# Shaping a minibinder against a gluconate 2-dehydrogenase subunit 3 family protein

The target, from Chloroflexota and possibly one domain of the full protein: MPTIDRQLTDVDRVVLTRVMDLIIPPAGDFPGAGGLGLAERLERASMRYGRLRSGLLTVLDAMSLDIASRIEGGFAALDEERQIAAVASVESDLPIQFSEFVELVYETYYTNSRVYEHIGWAGRPPQPEGFDLKPWDPTILEKIRTREPFWRGVR

The 67-residue starting binder: MEEKSFDELAEEFLEKLRKKAKEKGYELPEDIEEFYKKAAEDTKKEKMLSPKNALYSLFRFVLRLIN

In silico complex, binder last:
């Protein structure tokens, strides 16, 4: 039973949209994951699976507790460097939940038809059934833990 | 350091996708393989994500498509 299930607030959706753009940013004239308007779809997808829903909420709650954000009047008021630092802190504190959140971001991005056109793939888009997550494999988590943090893995 | 390059890791993940499809009783569809290759190349352009971590996330997504 999730202990923190709740509806996303307007603030949550602003934070989610911005974080999605930090994860998959704009490139040239092509929008990032947030700019494509995918936050609503990601939220909806998370509601299909209780584990993803709980993880998404936990990540967003942790973002709301970021000290710099609280001082400056919200995550969106931070400059990009501070936003990245806040996200990296959440990743450090919640590696499993954050990793699953990032996978959901990639799911929603790479099932968007504008993205298919952008990357030059002429095939048929994957169907929504491809969004069903498999149970989390602990050995994959161990591999993640031995790599650099997500934001700095190839620096 | 004994790190795999992005291209080496991308090829390794592709082989894992092919193996998984064969375990399910079919060859990896050509359109799925083409999708993976194009999307993997696209992940090299990410500024904030580690390209290898982005590639891993993409691999996980495609793996679910063929299950």

The site is largely helical. Binder helix 2 lies against target Y110, I119 and W121, the following loop reaches target L22, I23, I24 and I84, and helix 3 runs along target E103, Y106 and E107. All structures and binding effects here are computed predictions, with no experimental measurements behind them.

Each mutant is made from, and compared with, the best design so far, called the incumbent. Residues belong to the binder unless marked as the target's.

## Across the binding face

With A39Q, S50M and A54N, the modelled interface deteriorates. No reliable pose emerges, so the contacts cannot explain why. A39 and A54 rest against target Y110 and Y106 respectively, where larger polar side chains may fit poorly, while S50 has no stable partner.

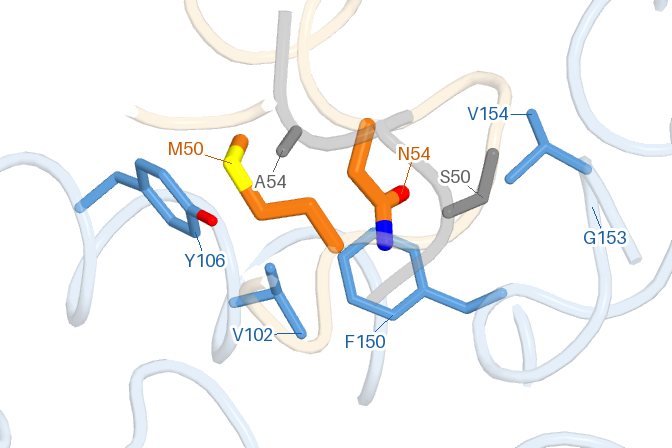
A54N and S50M overlaid on the earlier pose near target Y106 and F150, with old side chains gray, new ones orange and target residues blue, as in all close-ups. Only one of the repeated predictions is pictured each time, with dashes for its possible hydrogen bonds; the text counts only contacts that most of the models share.

D42F with L65Q leaves predicted binding about unchanged. F42 trades a hydrogen bond to target Y110 for packing against target Y109 and H118, while Q65 only grazes target P126, which leucine packs against. Gains and losses may cancel, and the starting design stays.

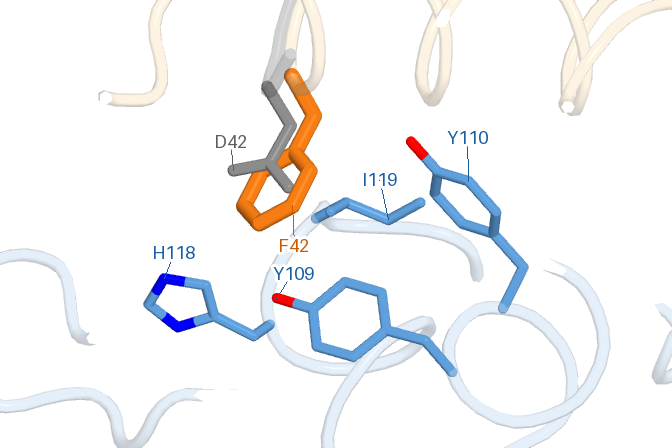
D42F beside target Y109, Y110, H118 and I119.

Together, I32Y, L49I and S57I are predicted to strengthen binding greatly. Y32 gives a previously unengaged position a contact with target P126. I49 keeps target I23 and adds target F150, and I57 extends from target Y106 to target E103 and F150. Extra nonpolar burial is a plausible cause, though the credit cannot be divided. All three carry forward.

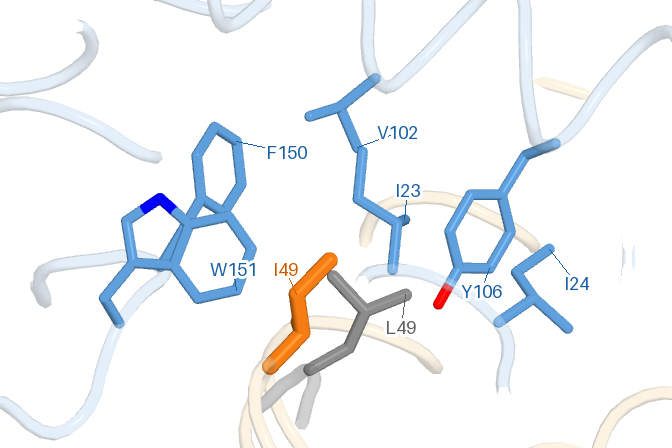
L49I among target I23, V102, Y106 and F150.

## Helix 2 and the target's aromatic residues

A39V, T43I and M48L make the design far less likely to bind, by the model. In the incumbent, A39 packs against target Y110, T43 brushes that ring, and M48 contacts target L22, I84 and W151. The mutant has no dependable pose to show which change matters.

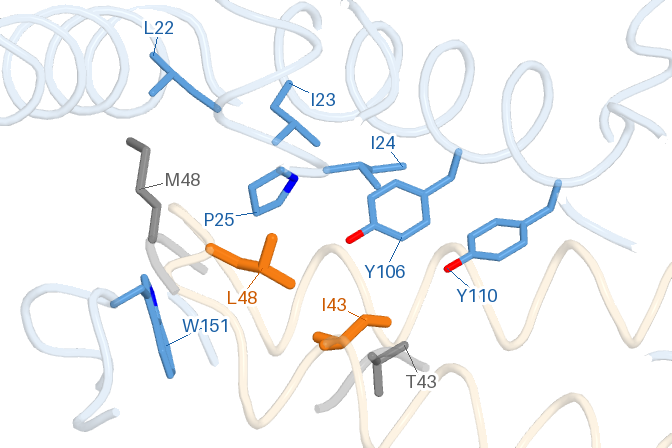
M48L and T43I near target L22, I23, Y106 and Y110.

The modelled interface also deteriorates sharply with T43I and I57S. Serine is too short to reproduce all of isoleucine's packing, but the complex again cannot be placed reliably, and T43I is common to both mutants.

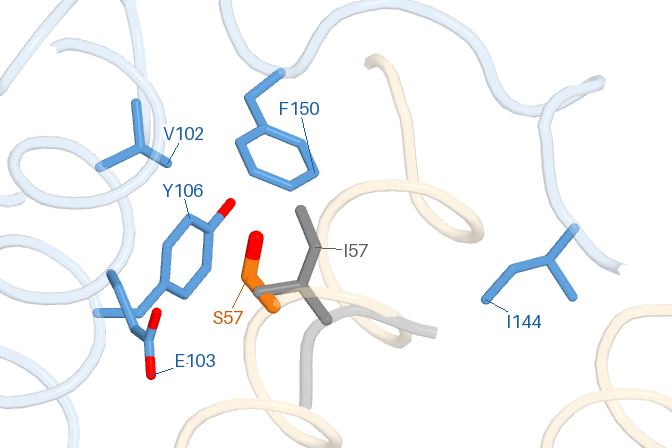
I57S near target V102, E103, Y106 and F150.

T43I alone is predicted to weaken binding severely. It too yields no trustworthy pose, and could account for both preceding results. Threonine's faint contact with target Y110 hardly explains this; perhaps its hydroxyl or smaller size is needed.

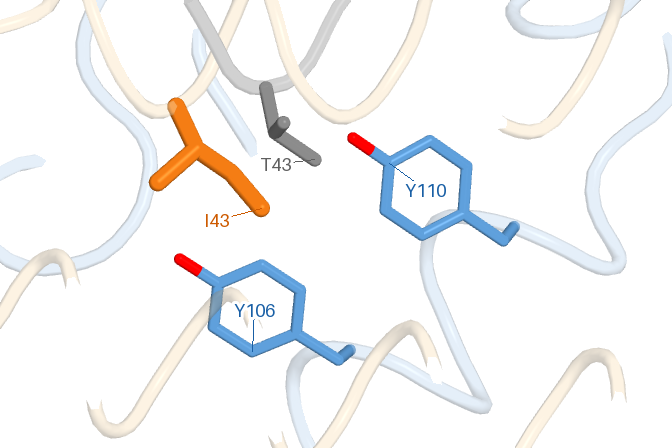
T43I beside target Y106 and Y110.

F35W makes binding much less likely in the model. F35 sits among target Y110, Y116 and W121, and tryptophan gives no convincing complex. Its larger ring may not fit this aromatic cluster.

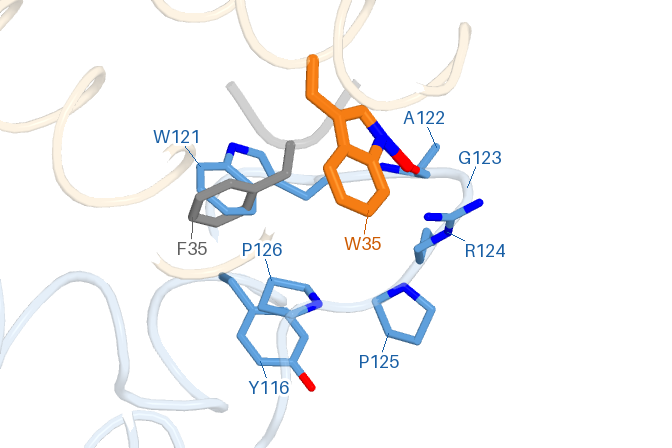
F35W near target Y116, W121 and P126.

With A39V and E46F, the modelled interface improves greatly. V39 retains the contact with target Y110. F46 gives up glutamate's hydrogen bond to target Y106 but packs against both tyrosines, as well as target I24. An aromatic ring probably suits this nonpolar patch better than a charge, although neither substitution is tested alone. This mutant becomes the incumbent.

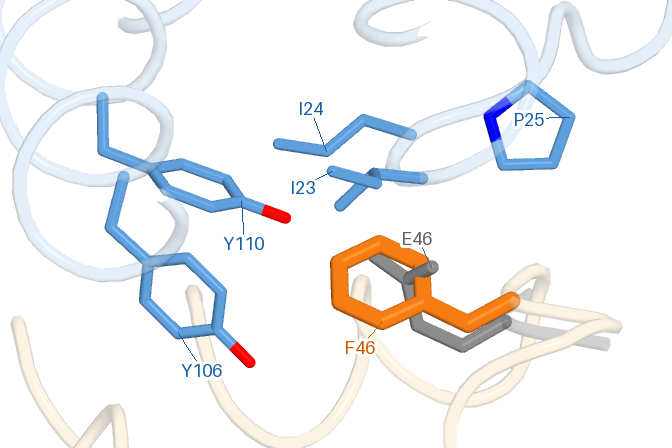
E46F among target I23, I24, Y106 and Y110.

## Position 57 and the charged positions

I57S, now on its own, is predicted to strengthen binding. The restored serine still touches target V102 and Y106 and hydrogen-bonds to the backbone of target S99. The pose shifts, letting T43 hydrogen-bond to target Y106 and V39 pack against it, although R60 loses its salt bridge to target E103. A small side chain may seat the binder better in this background, and S57 is kept. A substitution's earlier showing in company can mislead.

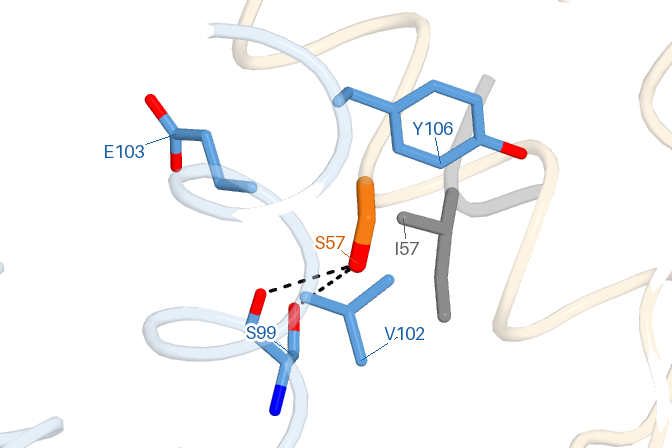
I57S beside target S99, V102, E103 and Y106.

D31E with D42K lowers the modelled likelihood of binding. D31's salt bridge to target R124 disappears, as does D42's hydrogen bond to target Y110, and both longer replacements make only glancing contact. K45 also loses its hold on target Y109.

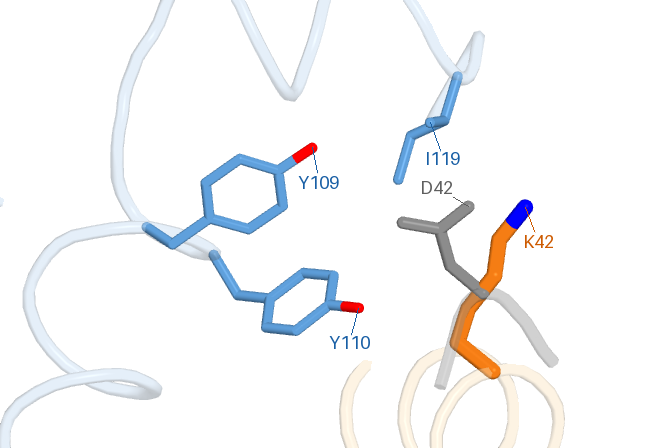
D42K near target Y109, Y110 and I119.

The modelled interface deteriorates with K38L, S57R and R64K. L38 adds packing against target I119, and R57 still hydrogen-bonds to target S99. However, K64 keeps the salt bridge to target E103 while losing that to target E107, and the shifted pose separates V39 and T43 from target Y106. These losses may outweigh the gains.

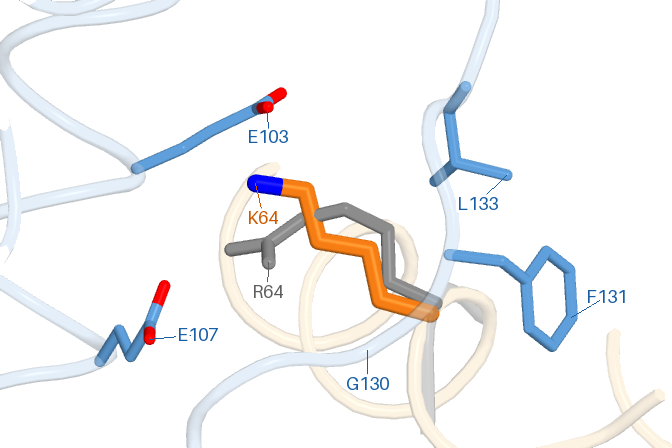
R64K near target E103, E107 and L133, with the old binder overlaid on the new pose.

## The loop and the neighboring helical faces

M48V and I49F are predicted to weaken binding substantially. Methionine reaches target L22, I23, I84 and V87, whereas the shorter valine misses target I23 and V87. F49 keeps isoleucine's partners, target I23, F98 and V102. Lost reach at 48 is a plausible cause, and V39 and T43 again leave target Y106.

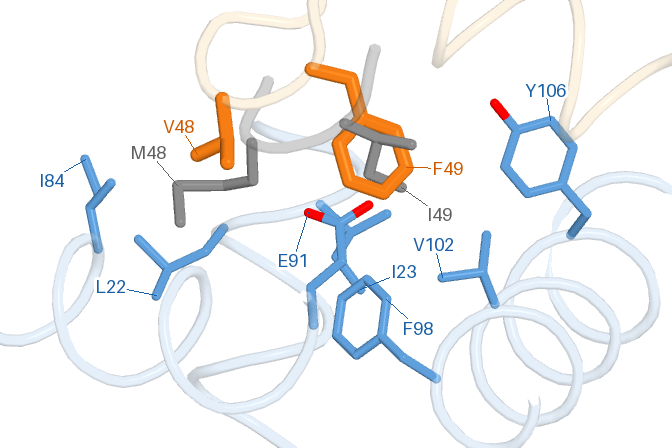
M48V and I49F among target L22, I23, I84, F98 and V102.

With L58M, F61K and L65K, the design is far less likely to bind, by the model. M58 adds contact with target Y110, and K65 remains peripheral. K61 forms a salt bridge with target E107 but abandons phenylalanine's packing on target Y106, from which V39 and T43 also withdraw. An exposed ion pair may be poor compensation for burying that ring.

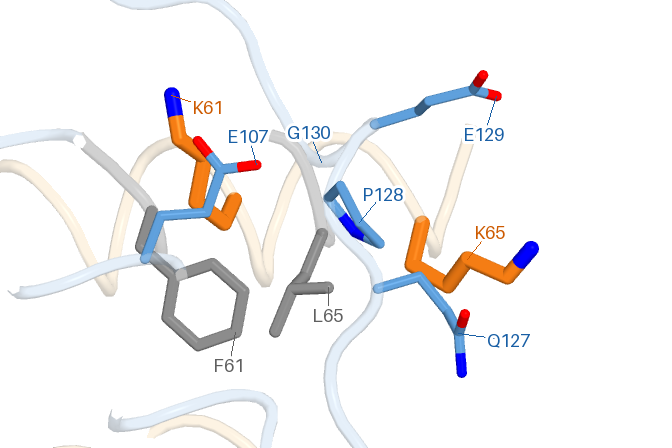
F61K and L65K near target E107, Q127 and P128, with the old binder overlaid on the new pose.

A54L with L55Q causes a large deterioration in the modelled interface. L54 preserves the backbone hydrogen bond to target Y106, while Q55 loses leucine's faint contact with it. T43 now packs against that tyrosine without hydrogen-bonding. These modest changes explain little, though crowding at 54 or disturbed packing within the binder could contribute.

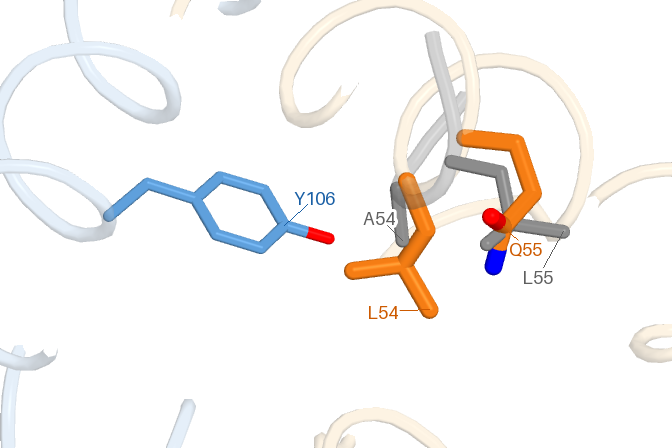
A54L and L55Q beside target Y106.

Predicted binding weakens with D42I and I49F. Isoleucine cannot make aspartate's hydrogen bond to target Y110, and K45 loses its bond to target Y109. F49 moves from target F98 and V102 toward target L22 and V87, suggesting that the ring has no single preferred seat.

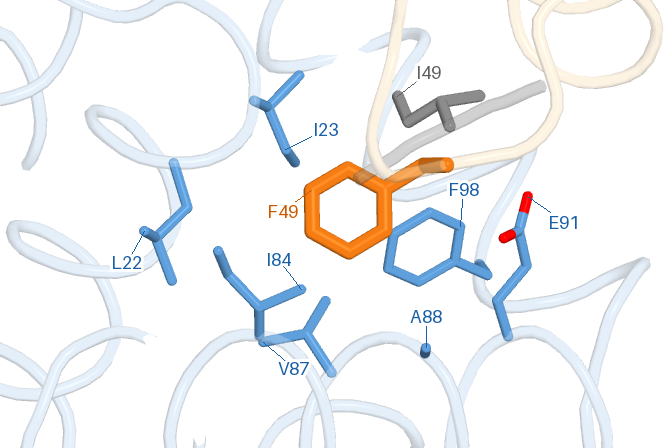
I49F among target L22, I23, V87 and F98.

M48Q and S57F make binding much less likely in the model. Q48 keeps target I84 and gains target W151 and a backbone hydrogen bond with target R152, but leaves target L22, I23 and V87. F57 cannot supply serine's hydrogen bond to target S99. As with arginine there, the bulkier residue accompanies the loss of V39's and T43's contacts with target Y106.

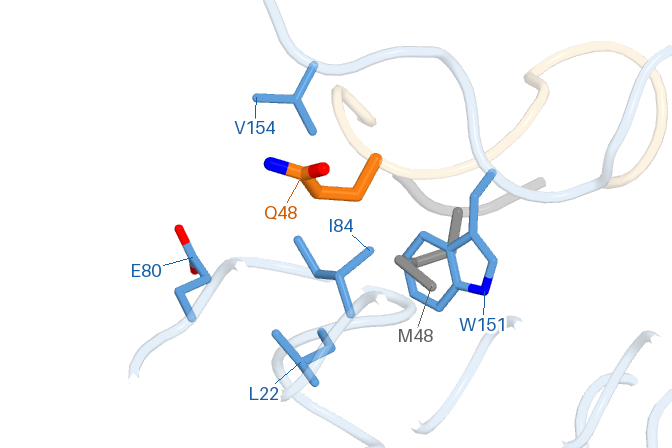
M48Q near target L22, I84 and W151, with the old binder overlaid on the new pose.

## The outer ends of the helices

The modelled interface deteriorates steeply with R60Q and L65Q. Q60 still touches target E103 and removes a positive charge near target R51, while Q65 gains packing on target P126. Those changes look harmless, so the cause is unclear. F61's departure from target Y106 may matter, as may reduced attraction to the target's glutamates.

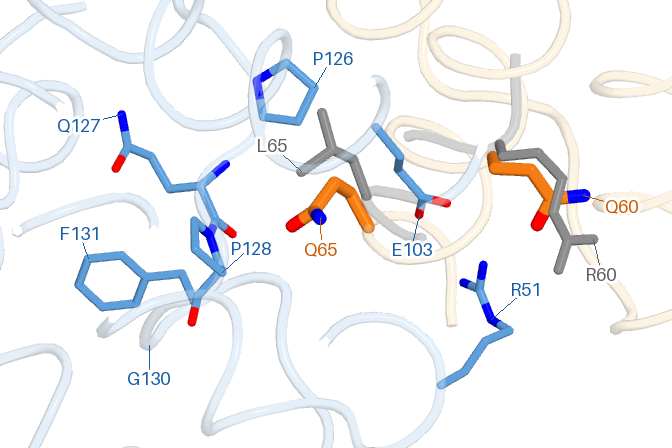
R60Q and L65Q near target R51, E103 and P126.

Y32H with F61Y is predicted to weaken binding considerably. H32 reaches target P126, where Y32 now has no stable contact, and Y61 retains target Y106 and E107. The local contacts offer little explanation, but in the shifted pose F35 loses target Y110 and K45 loses target I24.

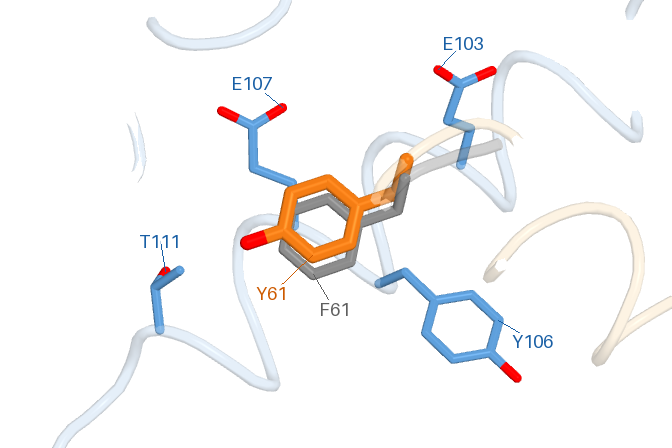
F61Y beside target E103, Y106, E107 and T111.

D31E alone leaves the design less likely to bind, by the model. Despite its identical charge, glutamate loses the salt bridge to target R124 and merely skims target W121. K45's hydrogen bond to target Y109 also goes. Side-chain length appears to matter, and this substitution could explain the earlier decline alongside D42K.

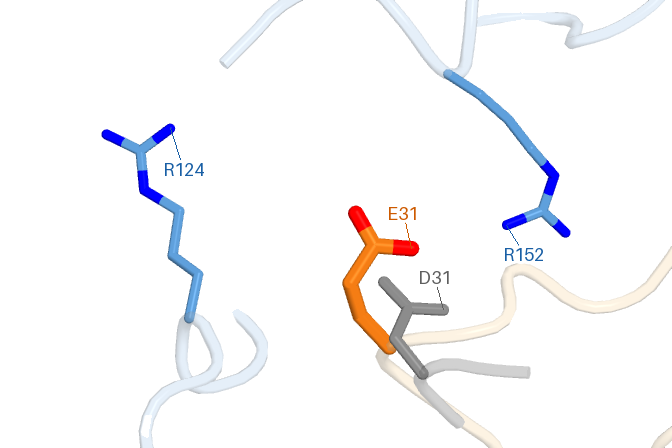
D31E near target R124 and R152.

## What the target wants from a binder

The best design carries I32Y, A39V, E46F and L49I, with position 57 back to serine. Its modelled interface is confident and far better than the starting one.

Its sequence: MEEKSFDELAEEFLEKLRKKAKEKGYELPEDYEEFYKKVAEDTKKFKMISPKNALYSLFRFVLRLIN

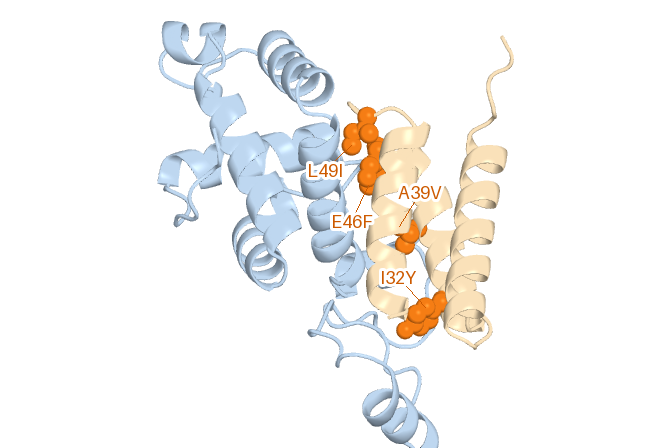
The final complex, with the target pale blue, the binder pale orange and side chains that differ from the start as orange spheres.

The predictions favor nonpolar packing around target Y106 and Y110, supplied by F35, V39, F46, L58 and F61. In the loop, they favor long, hydrophobic M48 against target L22, I23, I84 and V87, with branched I49 against target F98 and V102.

They also favor short polar side chains in specific places: D31 for target R124, T43 for target Y106 and S57 for the backbone of target S99. D42 bonds to target Y110, although a mutant with phenylalanine there holds level in the starting background. Longer, basic residues complete the edge, with K45 meeting target Y109 and R64 pairing with target E103 and E107.

The clearest substitutions to avoid are F35W, T43I and D31E, each unfavorable alone in the design tested. Evidence from combined substitutions also cautions against bulk at 54 or 57, shorter or polar residues at 48, phenylalanine at 49, and replacing F61. Above all, the predictions favor preserving the arrangement around target Y106, since several mutants gain a local contact while disturbing it and fare worse overall.